# Side-chain changes in a minibinder for a Streptomyces SseB domain protein

The target is an SseB protein N-terminal domain-containing protein from Streptomyces.

Target sequence: MGELARREAANDGAQWVAAAHTDPEQVWREWNQPLAVALVPAGREWDAVAMPYARWQAVEWDMGSGAWINTPVLADETTGQVYLFVPVGTAKNWSEPGTTALGEGSWLVVSKPGGRFRRAVGAWIQPPGLMTRLTDPDQLRASLRHTADCQEDSQ

Starting binder sequence: MTPEEAQRRLDEMLEAFANLPIPANLSPERAAKIKGMMDALQAFAESTDSDELERLGRRFDRLFDELR

Predicted structure:
């Protein structure tokens, strides 16, 4: 994949993120500021589920590579949290221990997908792109329950 | 405020913001404060008016203290 194709794929991912905001141009303006992060709301185009990084690693392994194709994954290294993107409405009845669901009323700090400046907060482990899919909440819930038993066994 | 003083002030504000332990998930109230800080930084970087620069710096400091 050439440099131009990577830049075009990154722009598609940035467009996906900006579309979550009622004023997408605001997101682009924020990314162009010196700190290169933007504020985007949950609850409009997607909800989010937050969990510790180690928890996500267990779930990521358990669900298998097919479940993660084109699903965005955002990290916040300052708090050790990972954010998965799920369909709107997922947060309303979410009650999985050790996780936090974010819907309407919540905001995320995100870096621009494919940007050259890396941040500890809002960094993309797996950036969105043209073919972005949301993580399946039923599969995620099942995997969280399955891997919670495995984590207890590792004591 | 000289251009050199303004650049040092901007660098200080950028460093302070970068070191602020803000989680990625924000309530509407905290998001508004973060937005205000980002707007103040951008306006500060674009301004050459000493009175405006001082006002923007005070606004940034006030919001930073509220979030700290």
């Amino acid at each position: 994949m050439g440099e131009l194709a990577r830049r075009e794929a990154a722009n598609d991912g940035a467009q996906w993120v900006a579309a979550a905001h009622t004023d997408p141009e605001q997101v682009w303006r924020e990314w162009n500021q010196p700190l290169a992060v933007a504020l985007v709301p949950a609850g409009r185009e997607w909800d989010a589920v937050a969990m510790p990084y180690a928890r996500w690693q267990a779930v990521e392994w358990d669900m298998g590579s097919g479940a993660w194709i084109n699903t965005p994954v955002l990290a916040d290294e300052t708090t050790g949290q990972v954010y998965l993107f799920v369909p709107v409405g997922t947060a309303k009845n979410w009650s999985e221990p050790g996780t936090t669901a974010l819907g309407e009323g919540s905001w995320l700090v995100v870096s621009k997908p494919g940007g050259r400046f890396r941040r500890a907060v809002g960094a993309w482990i797996q950036p969105p792109g043209l073919m972005t899919r949301l993580t399946d909440p039923d599969q995620l819930r099942a995997s969280l329950r399955h891997t919670a038993d495995c984590q207890e066994d590792s004591q | 405020m000289t251009p050199e003083e303004a650049q040092r002030r901007l660098d200080e504000m950028l460093e302070a913001f970068a070191n602020l332990p803000i989680p990625a998930n924000l309530s509407p109230e905290r998001a508004a404060k973060i937005k205000g800080m980002m707007d103040a930084l951008q306006a500060f970087a674009e301004s050459t008016d000493s009175d405006e620069l001082e006002r923007l710096g005070r606004r940034f400091d006030r919001l930073f203290d509220e979030l700290r």

All structures and binding changes described here are computed predictions, not experimental observations.

## 1. L14→H

What happens when L14, in the binder's first helix, becomes histidine?

Prediction: The change is predicted to strengthen binding, and this variant becomes the current lead. Both side chains rest against P34 in a target loop. Elsewhere, binder K35 and Q42 lose their packing against target Q26 and Q33, respectively. A polar ring may suit this loop better than leucine does, but the contacts alone do not explain the gain.

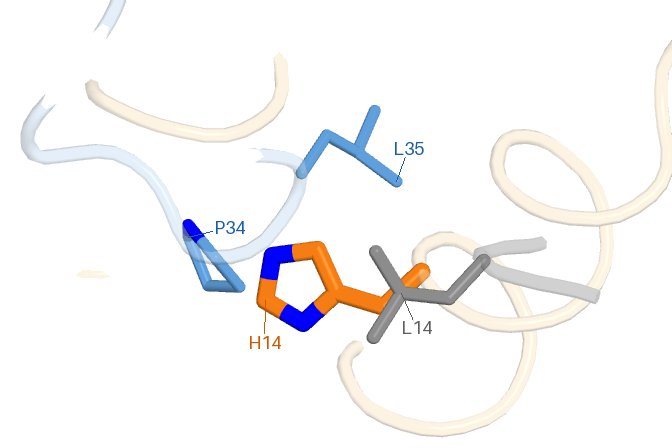
L14→H beside target P34 and L35, with the old side chain in gray, the new one in orange and target residues in blue. In every panel, a dashed line is a polar contact in that particular model; the text goes by what most predictions agree on, which may be fewer bonds.

## 2. I34→L

With H14 in place, does it matter whether residue 34 in the binder's second helix is isoleucine or leucine?

Prediction: Leucine ranks higher, so the current lead now carries both H14 and L34. Either isomer makes a hydrophobic contact with L39 on a target strand. Leucine branches farther from the backbone and generally suits helices better, so the benefit may come from shape or helix stability.

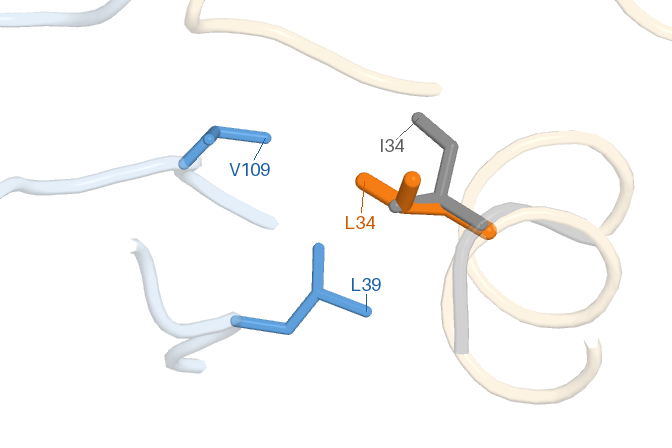
I34→L shown with target L39 and V109.

## 3. N25→L

How does the binder's connecting loop respond when polar N25 becomes leucine?

Prediction: The swap is predicted to be harmless but brings no clear gain, and N25 stays. Asparagine lies against target strand residues Y83 and L102. Leucine keeps both partners and also reaches target L108. The amide therefore seems dispensable when a side chain of similar shape takes its place.

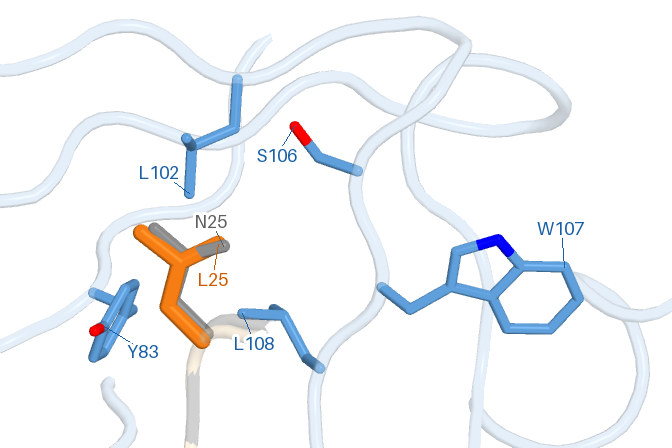
N25→L among target Y83, L102 and L108.

## 4. K35→T

What follows from shortening K35, in the binder's second helix, to threonine?

Prediction: The variant ranks about level with the current lead and is not carried forward. In the current lead, lysine only grazes target Q26, E30 and L39, and threonine does the same. This suggests that the long, positively charged side chain contributes little in this setting.

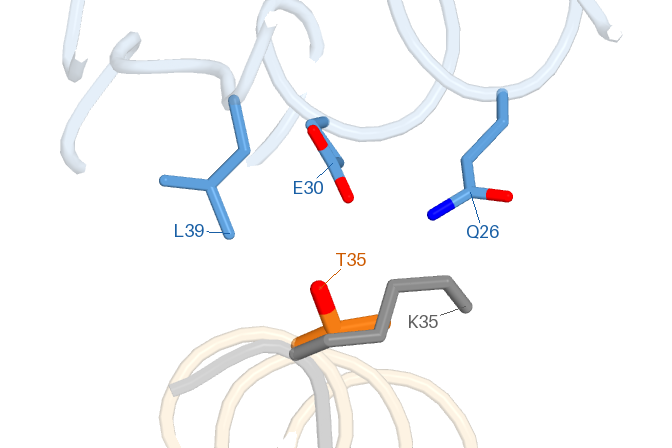
K35→T near target Q26, E30 and L39.

## 5. N25→T

What does threonine do in place of N25 in the binder's loop?

Prediction: It brings a large predicted loss, so asparagine remains. Threonine preserves the contacts with target Y83 and L102 and even adds a hydrogen bond to Y83, so the contacts do not account for the drop. Since leucine is tolerated here, one possibility is that threonine's branch next to the backbone disfavors the loop's bound shape.

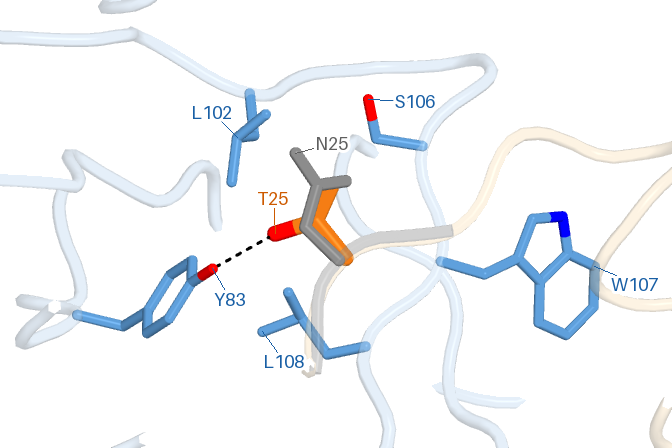
N25→T with target Y83, L102 and neighboring residues.

## 6. K35→L

How does the binder fare with hydrophobic leucine replacing K35?

Prediction: Binding is predicted to weaken sharply, and the change is dropped. Lysine sits loosely by target Q26, E30 and L39, but the leucine variant cannot be placed reliably on the target, leaving no new contacts to interpret. Given that threonine is tolerated, loss of the charge alone is an unlikely cause.

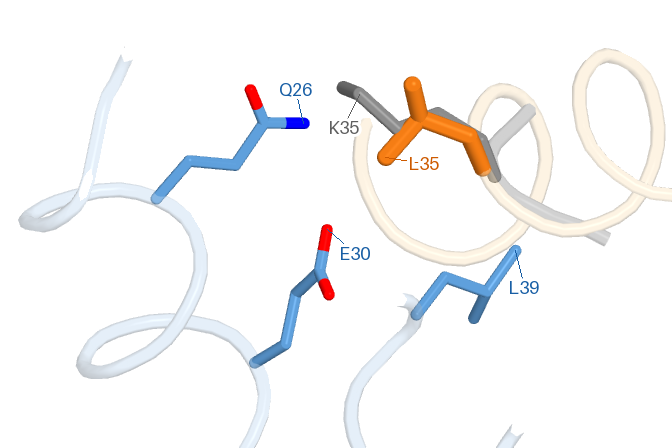
K35→L shown with target Q26, E30 and L39.

## 7. A18→I

What is the effect of enlarging A18, in the binder's first helix, to isoleucine?

Prediction: This variant ranks lower, and the current lead keeps alanine. Both residues brush target L35. Isoleucine also comes just within reach of target R119, while binder L41 settles against target L35. The added bulk finds no snug contact of its own, which may leave hydrophobic surface exposed for little return.

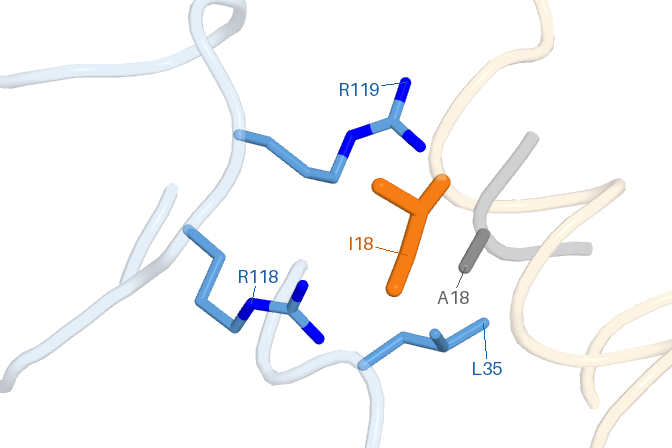
A18→I near target L35, R118 and R119.

## 8. I22→M

Does exchanging I22 in the binder's loop for flexible methionine make a difference?

Prediction: The exchange is predicted to be harmful, so I22 is retained. Isoleucine makes only glancing contact with target T78 and V109. With methionine, a backbone hydrogen bond to T78 appears. Isoleucine's compact, branched shape may support the loop in a way that the extra bond cannot replace.

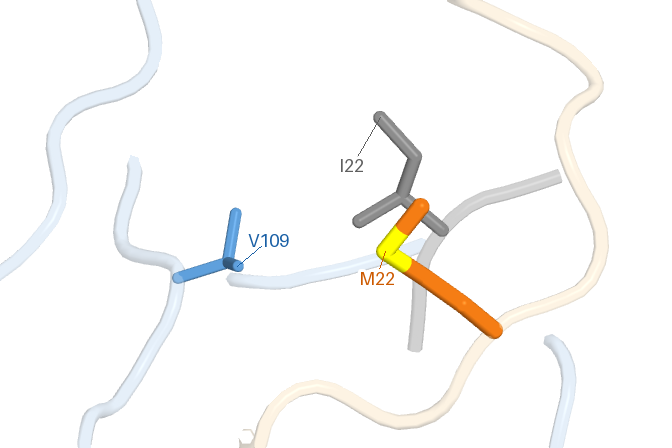
I22→M beside target V109.

## 9. L41→Y

What if L41, in the binder's second helix, becomes aromatic tyrosine?

Prediction: The result is a predicted loss, and leucine stays. In the current lead, L41 lightly touches target Q33, whereas tyrosine leans against target P34. Aromatic rings often pair well with proline, but here the larger side chain may fit less comfortably between the helix and the target loop.

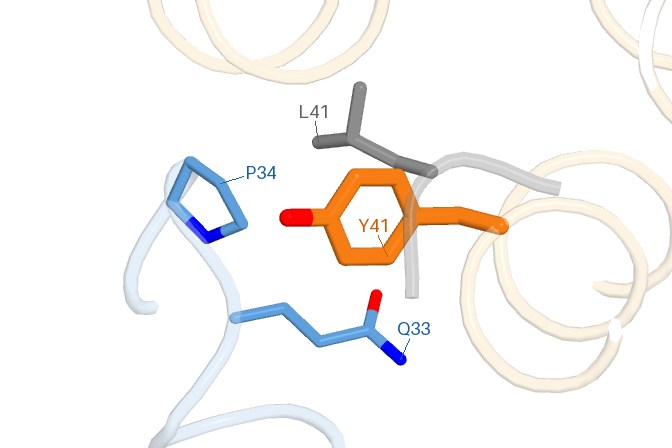
L41→Y next to target Q33 and P34.

## 10. M38→K

How is a positive charge received when M38, in the binder's second helix, becomes lysine?

Prediction: Lysine is predicted to weaken binding and is not adopted. Methionine nestles against target E30 and L39. Lysine contacts target E30, L35 and V37, and forms hydrogen bonds with Q33 and the backbones of E30 and V37. Binder K35 also gains a salt bridge to E30, and binder L41 meets target L35. The cost of stripping water from a charged group may outweigh all these additions.

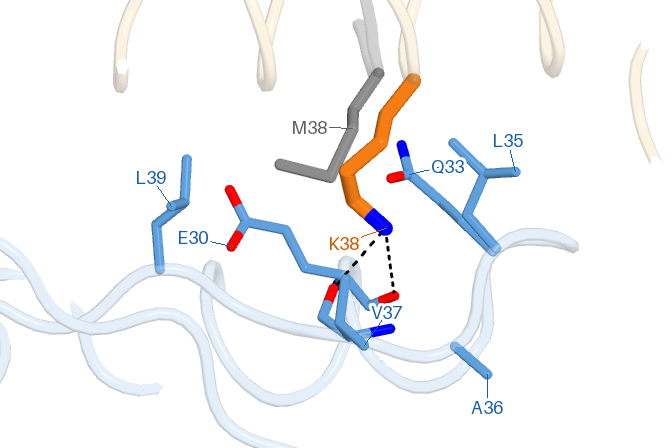
M38→K among target E30, Q33, L35, V37 and L39.

## 11. L26→A

What comes of trimming L26 in the binder's loop to alanine?

Prediction: Predicted binding is essentially unchanged, and the current lead keeps L26. Alanine gives up the side-chain contact with target V109 but preserves the backbone-to-backbone hydrogen bond with target W107. Binder P23 also gains a contact with target T79. That may compensate, or the backbone bond may simply be this position's main contribution.

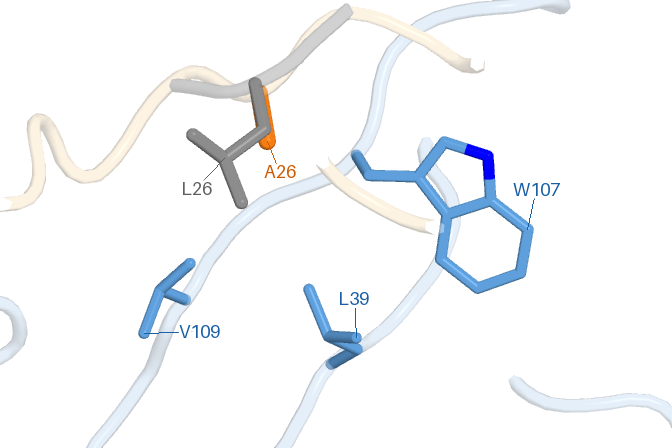
L26→A with target L39, W107 and V109.

## 12. D39→E

Does lengthening D39 to glutamate matter in the binder's second helix?

Prediction: The longer acid ranks lower, so D39 remains. Aspartate skims target Q26, while glutamate has no lasting contact with the target. The charge is the same, which points to length or flexibility, although so faint a lost contact explains little.

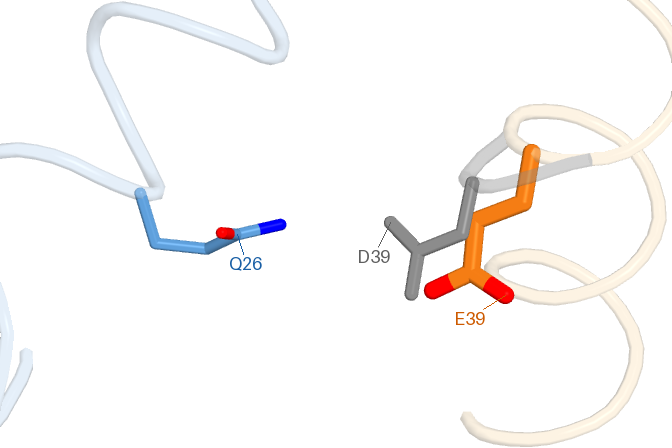
D39→E near target Q26.

## 13. K35→H

How does a histidine ring compare with lysine at binder position 35?

Prediction: Histidine is predicted to be harmful and is set aside. Where lysine has only loose contacts, it forms hydrogen bonds with target Q26 and E30 and presses against target L39 and W107. These closer contacts do not explain the loss, though fitting a rigid ring here could carry a cost of its own.

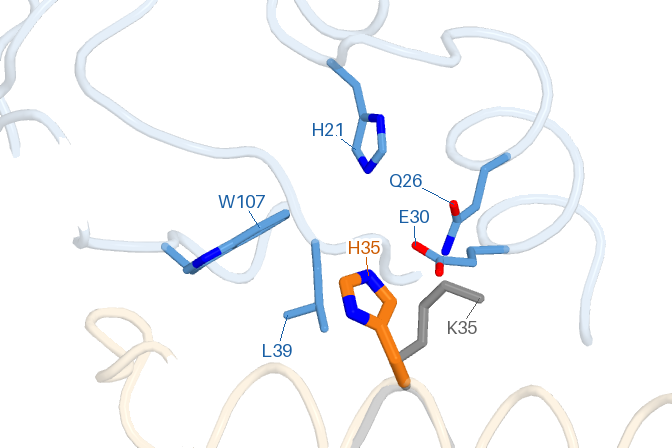
K35→H among target Q26, E30, L39 and W107.

## 14. P28→Y

What happens when tyrosine replaces P28 at the start of the binder's second helix?

Prediction: A predicted loss follows, and proline is kept. Proline sits against G105 in a target loop, and tyrosine trades that packing for a hydrogen bond between its backbone and that of G105. Proline often suits the first turn of a helix, so its rigidity and close fit may be worth more than the bond.

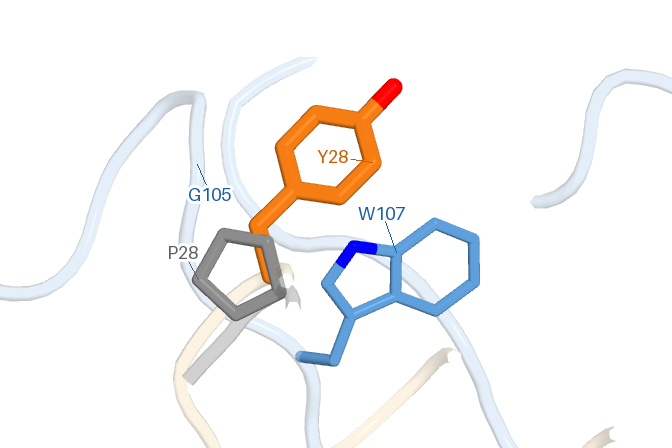
P28→Y beside target G105 and W107.

## 15. K35→R

What does arginine, which keeps the positive charge, do in place of binder K35?

Prediction: The variant ranks below the current lead, which retains lysine. Arginine lies against target L39 but forms no salt bridge with nearby E30. Taken with threonine, leucine and histidine, this suggests that the site accepts a slim or small polar side chain more readily than a broad or purely hydrophobic one.

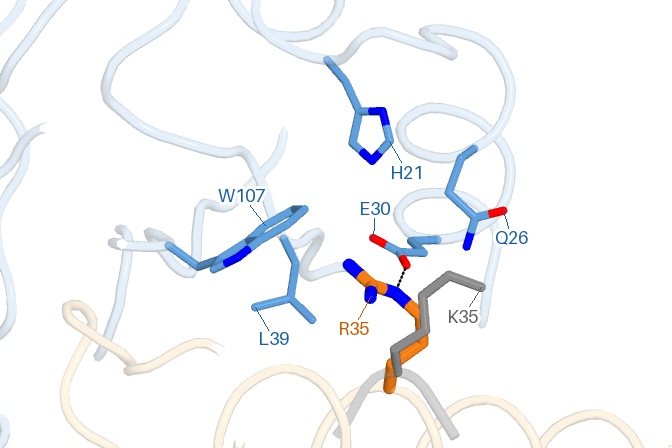
K35→R among target Q26, E30, L39 and W107.

## 16. L26→M

How does methionine perform in place of L26 in the binder's loop?

Prediction: The change is predicted to weaken binding, so it is left behind. Methionine keeps the backbone bond to target W107 and the contact with V109, and adds packing against W107. Since alanine is tolerated, side-chain contact seems to earn little here, and a longer, more flexible chain may unsettle the loop.

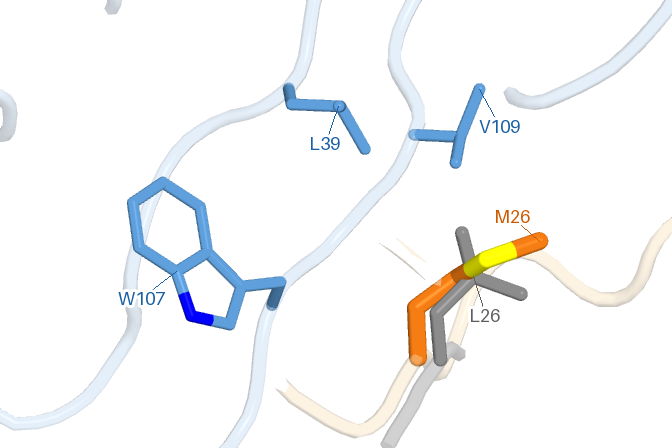
L26→M with target L39, W107 and V109.

## 17. L41→K

What is the effect of turning hydrophobic L41 of the binder into lysine?

Prediction: This variant ranks far lower, and L41 stays. Leucine has marginal contact with target Q33, and lysine only brushes Q33 and P34, a difference too small to explain the result. With tyrosine also disfavored, a medium-sized nonpolar residue may be needed to organize this part of the binder.

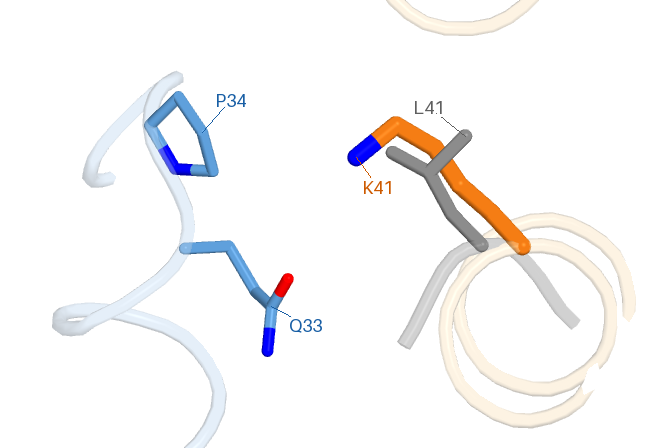
L41→K next to target Q33 and P34.

## 18. I22→W

What if I22 in the binder's loop becomes tryptophan?

Prediction: The predicted loss is large, and isoleucine is retained. I22 lies at the fringe of target T78 and V109, but no dependable bound arrangement emerges for tryptophan. Together with the methionine result, this hints that the loop depends on a compact side chain here.

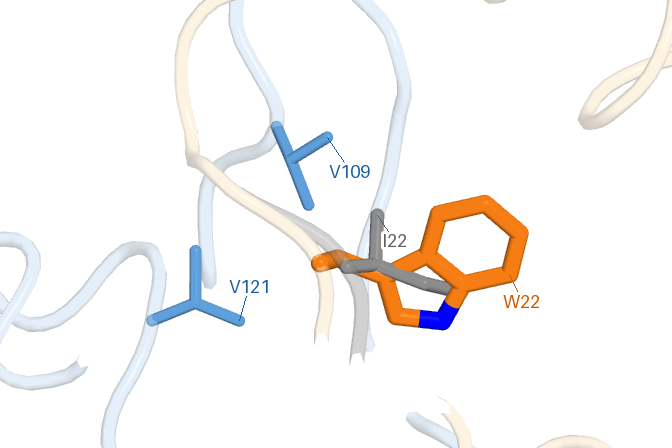
I22→W shown with target V109 and V121.

## 19. F17→G

What happens when F17, in the binder's first helix, is reduced to glycine?

Prediction: Binding is predicted to strengthen greatly, and this variant becomes the current lead. Phenylalanine rests on target L35, which glycine scarcely reaches. Meanwhile, binder H14 gains a hydrogen bond to the backbone of target P34, and binder P28 and A31 gain contacts with target W107 and L39, respectively. Glycine usually destabilizes helices, but removing the ring may let the whole binder seat more closely.

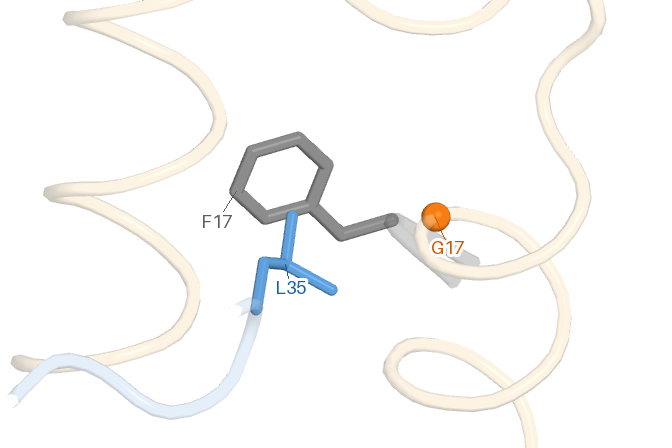
F17→G beside target L35.

## The resulting design

The best design overall combines L14→H, I34→L and F17→G. It ranks far above the start, and its interface is predicted with confidence.

Final binder sequence: MTPEEAQRRLDEMHEAGANLPIPANLSPERAAKLKGMMDALQAFAESTDSDELERLGRRFDRLFDELR

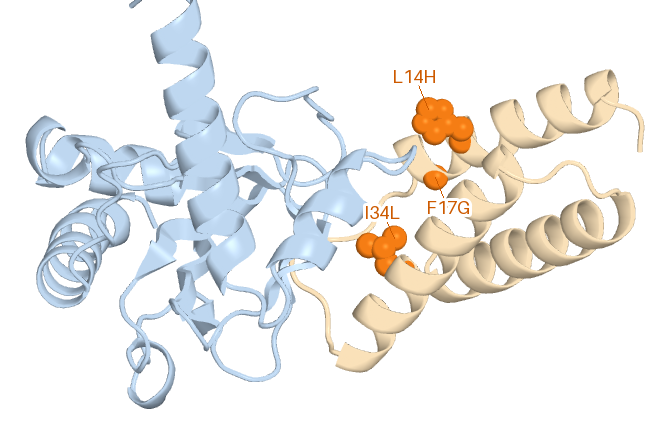
The whole final complex, with the target in pale blue, the binder in pale orange and the changes L14→H, F17→G and I34→L marked by orange spheres.

## What this target wants from a binder

Along the target's strands, the predictions favor a binder loop held by backbone hydrogen bonds, from binder A24 to target D76 and V109 and from binder L26 to target W107. The loop does best with isoleucine at 22, asparagine or leucine at 25, and leucine or alanine at 26. Longer side chains at 22, threonine at 25 and methionine at 26 are disfavored.

In the binder's second helix, the predictions favor nonpolar side chains of modest size. P28, A31 and L34 cover the target patch formed by L39, W107 and V109, M38 lies against target E30 and V37, and L41 meets target P34 and L35. Lysine at binder 38 or 41 and tyrosine at 28 or 41 are best avoided. Among the polar residues, binder K35 pairs with target E30 in the final model, and D39, preferred over glutamate, forms a hydrogen bond with target Q33. Of the replacements tried for K35, only threonine is tolerated.

Facing the target loop at P34 and L35, the predictions favor histidine at binder position 14 and little bulk at 17 and 18. Across the site, they appear to reward overall fit more than added contacts, since several variants gain hydrogen bonds and still rank lower.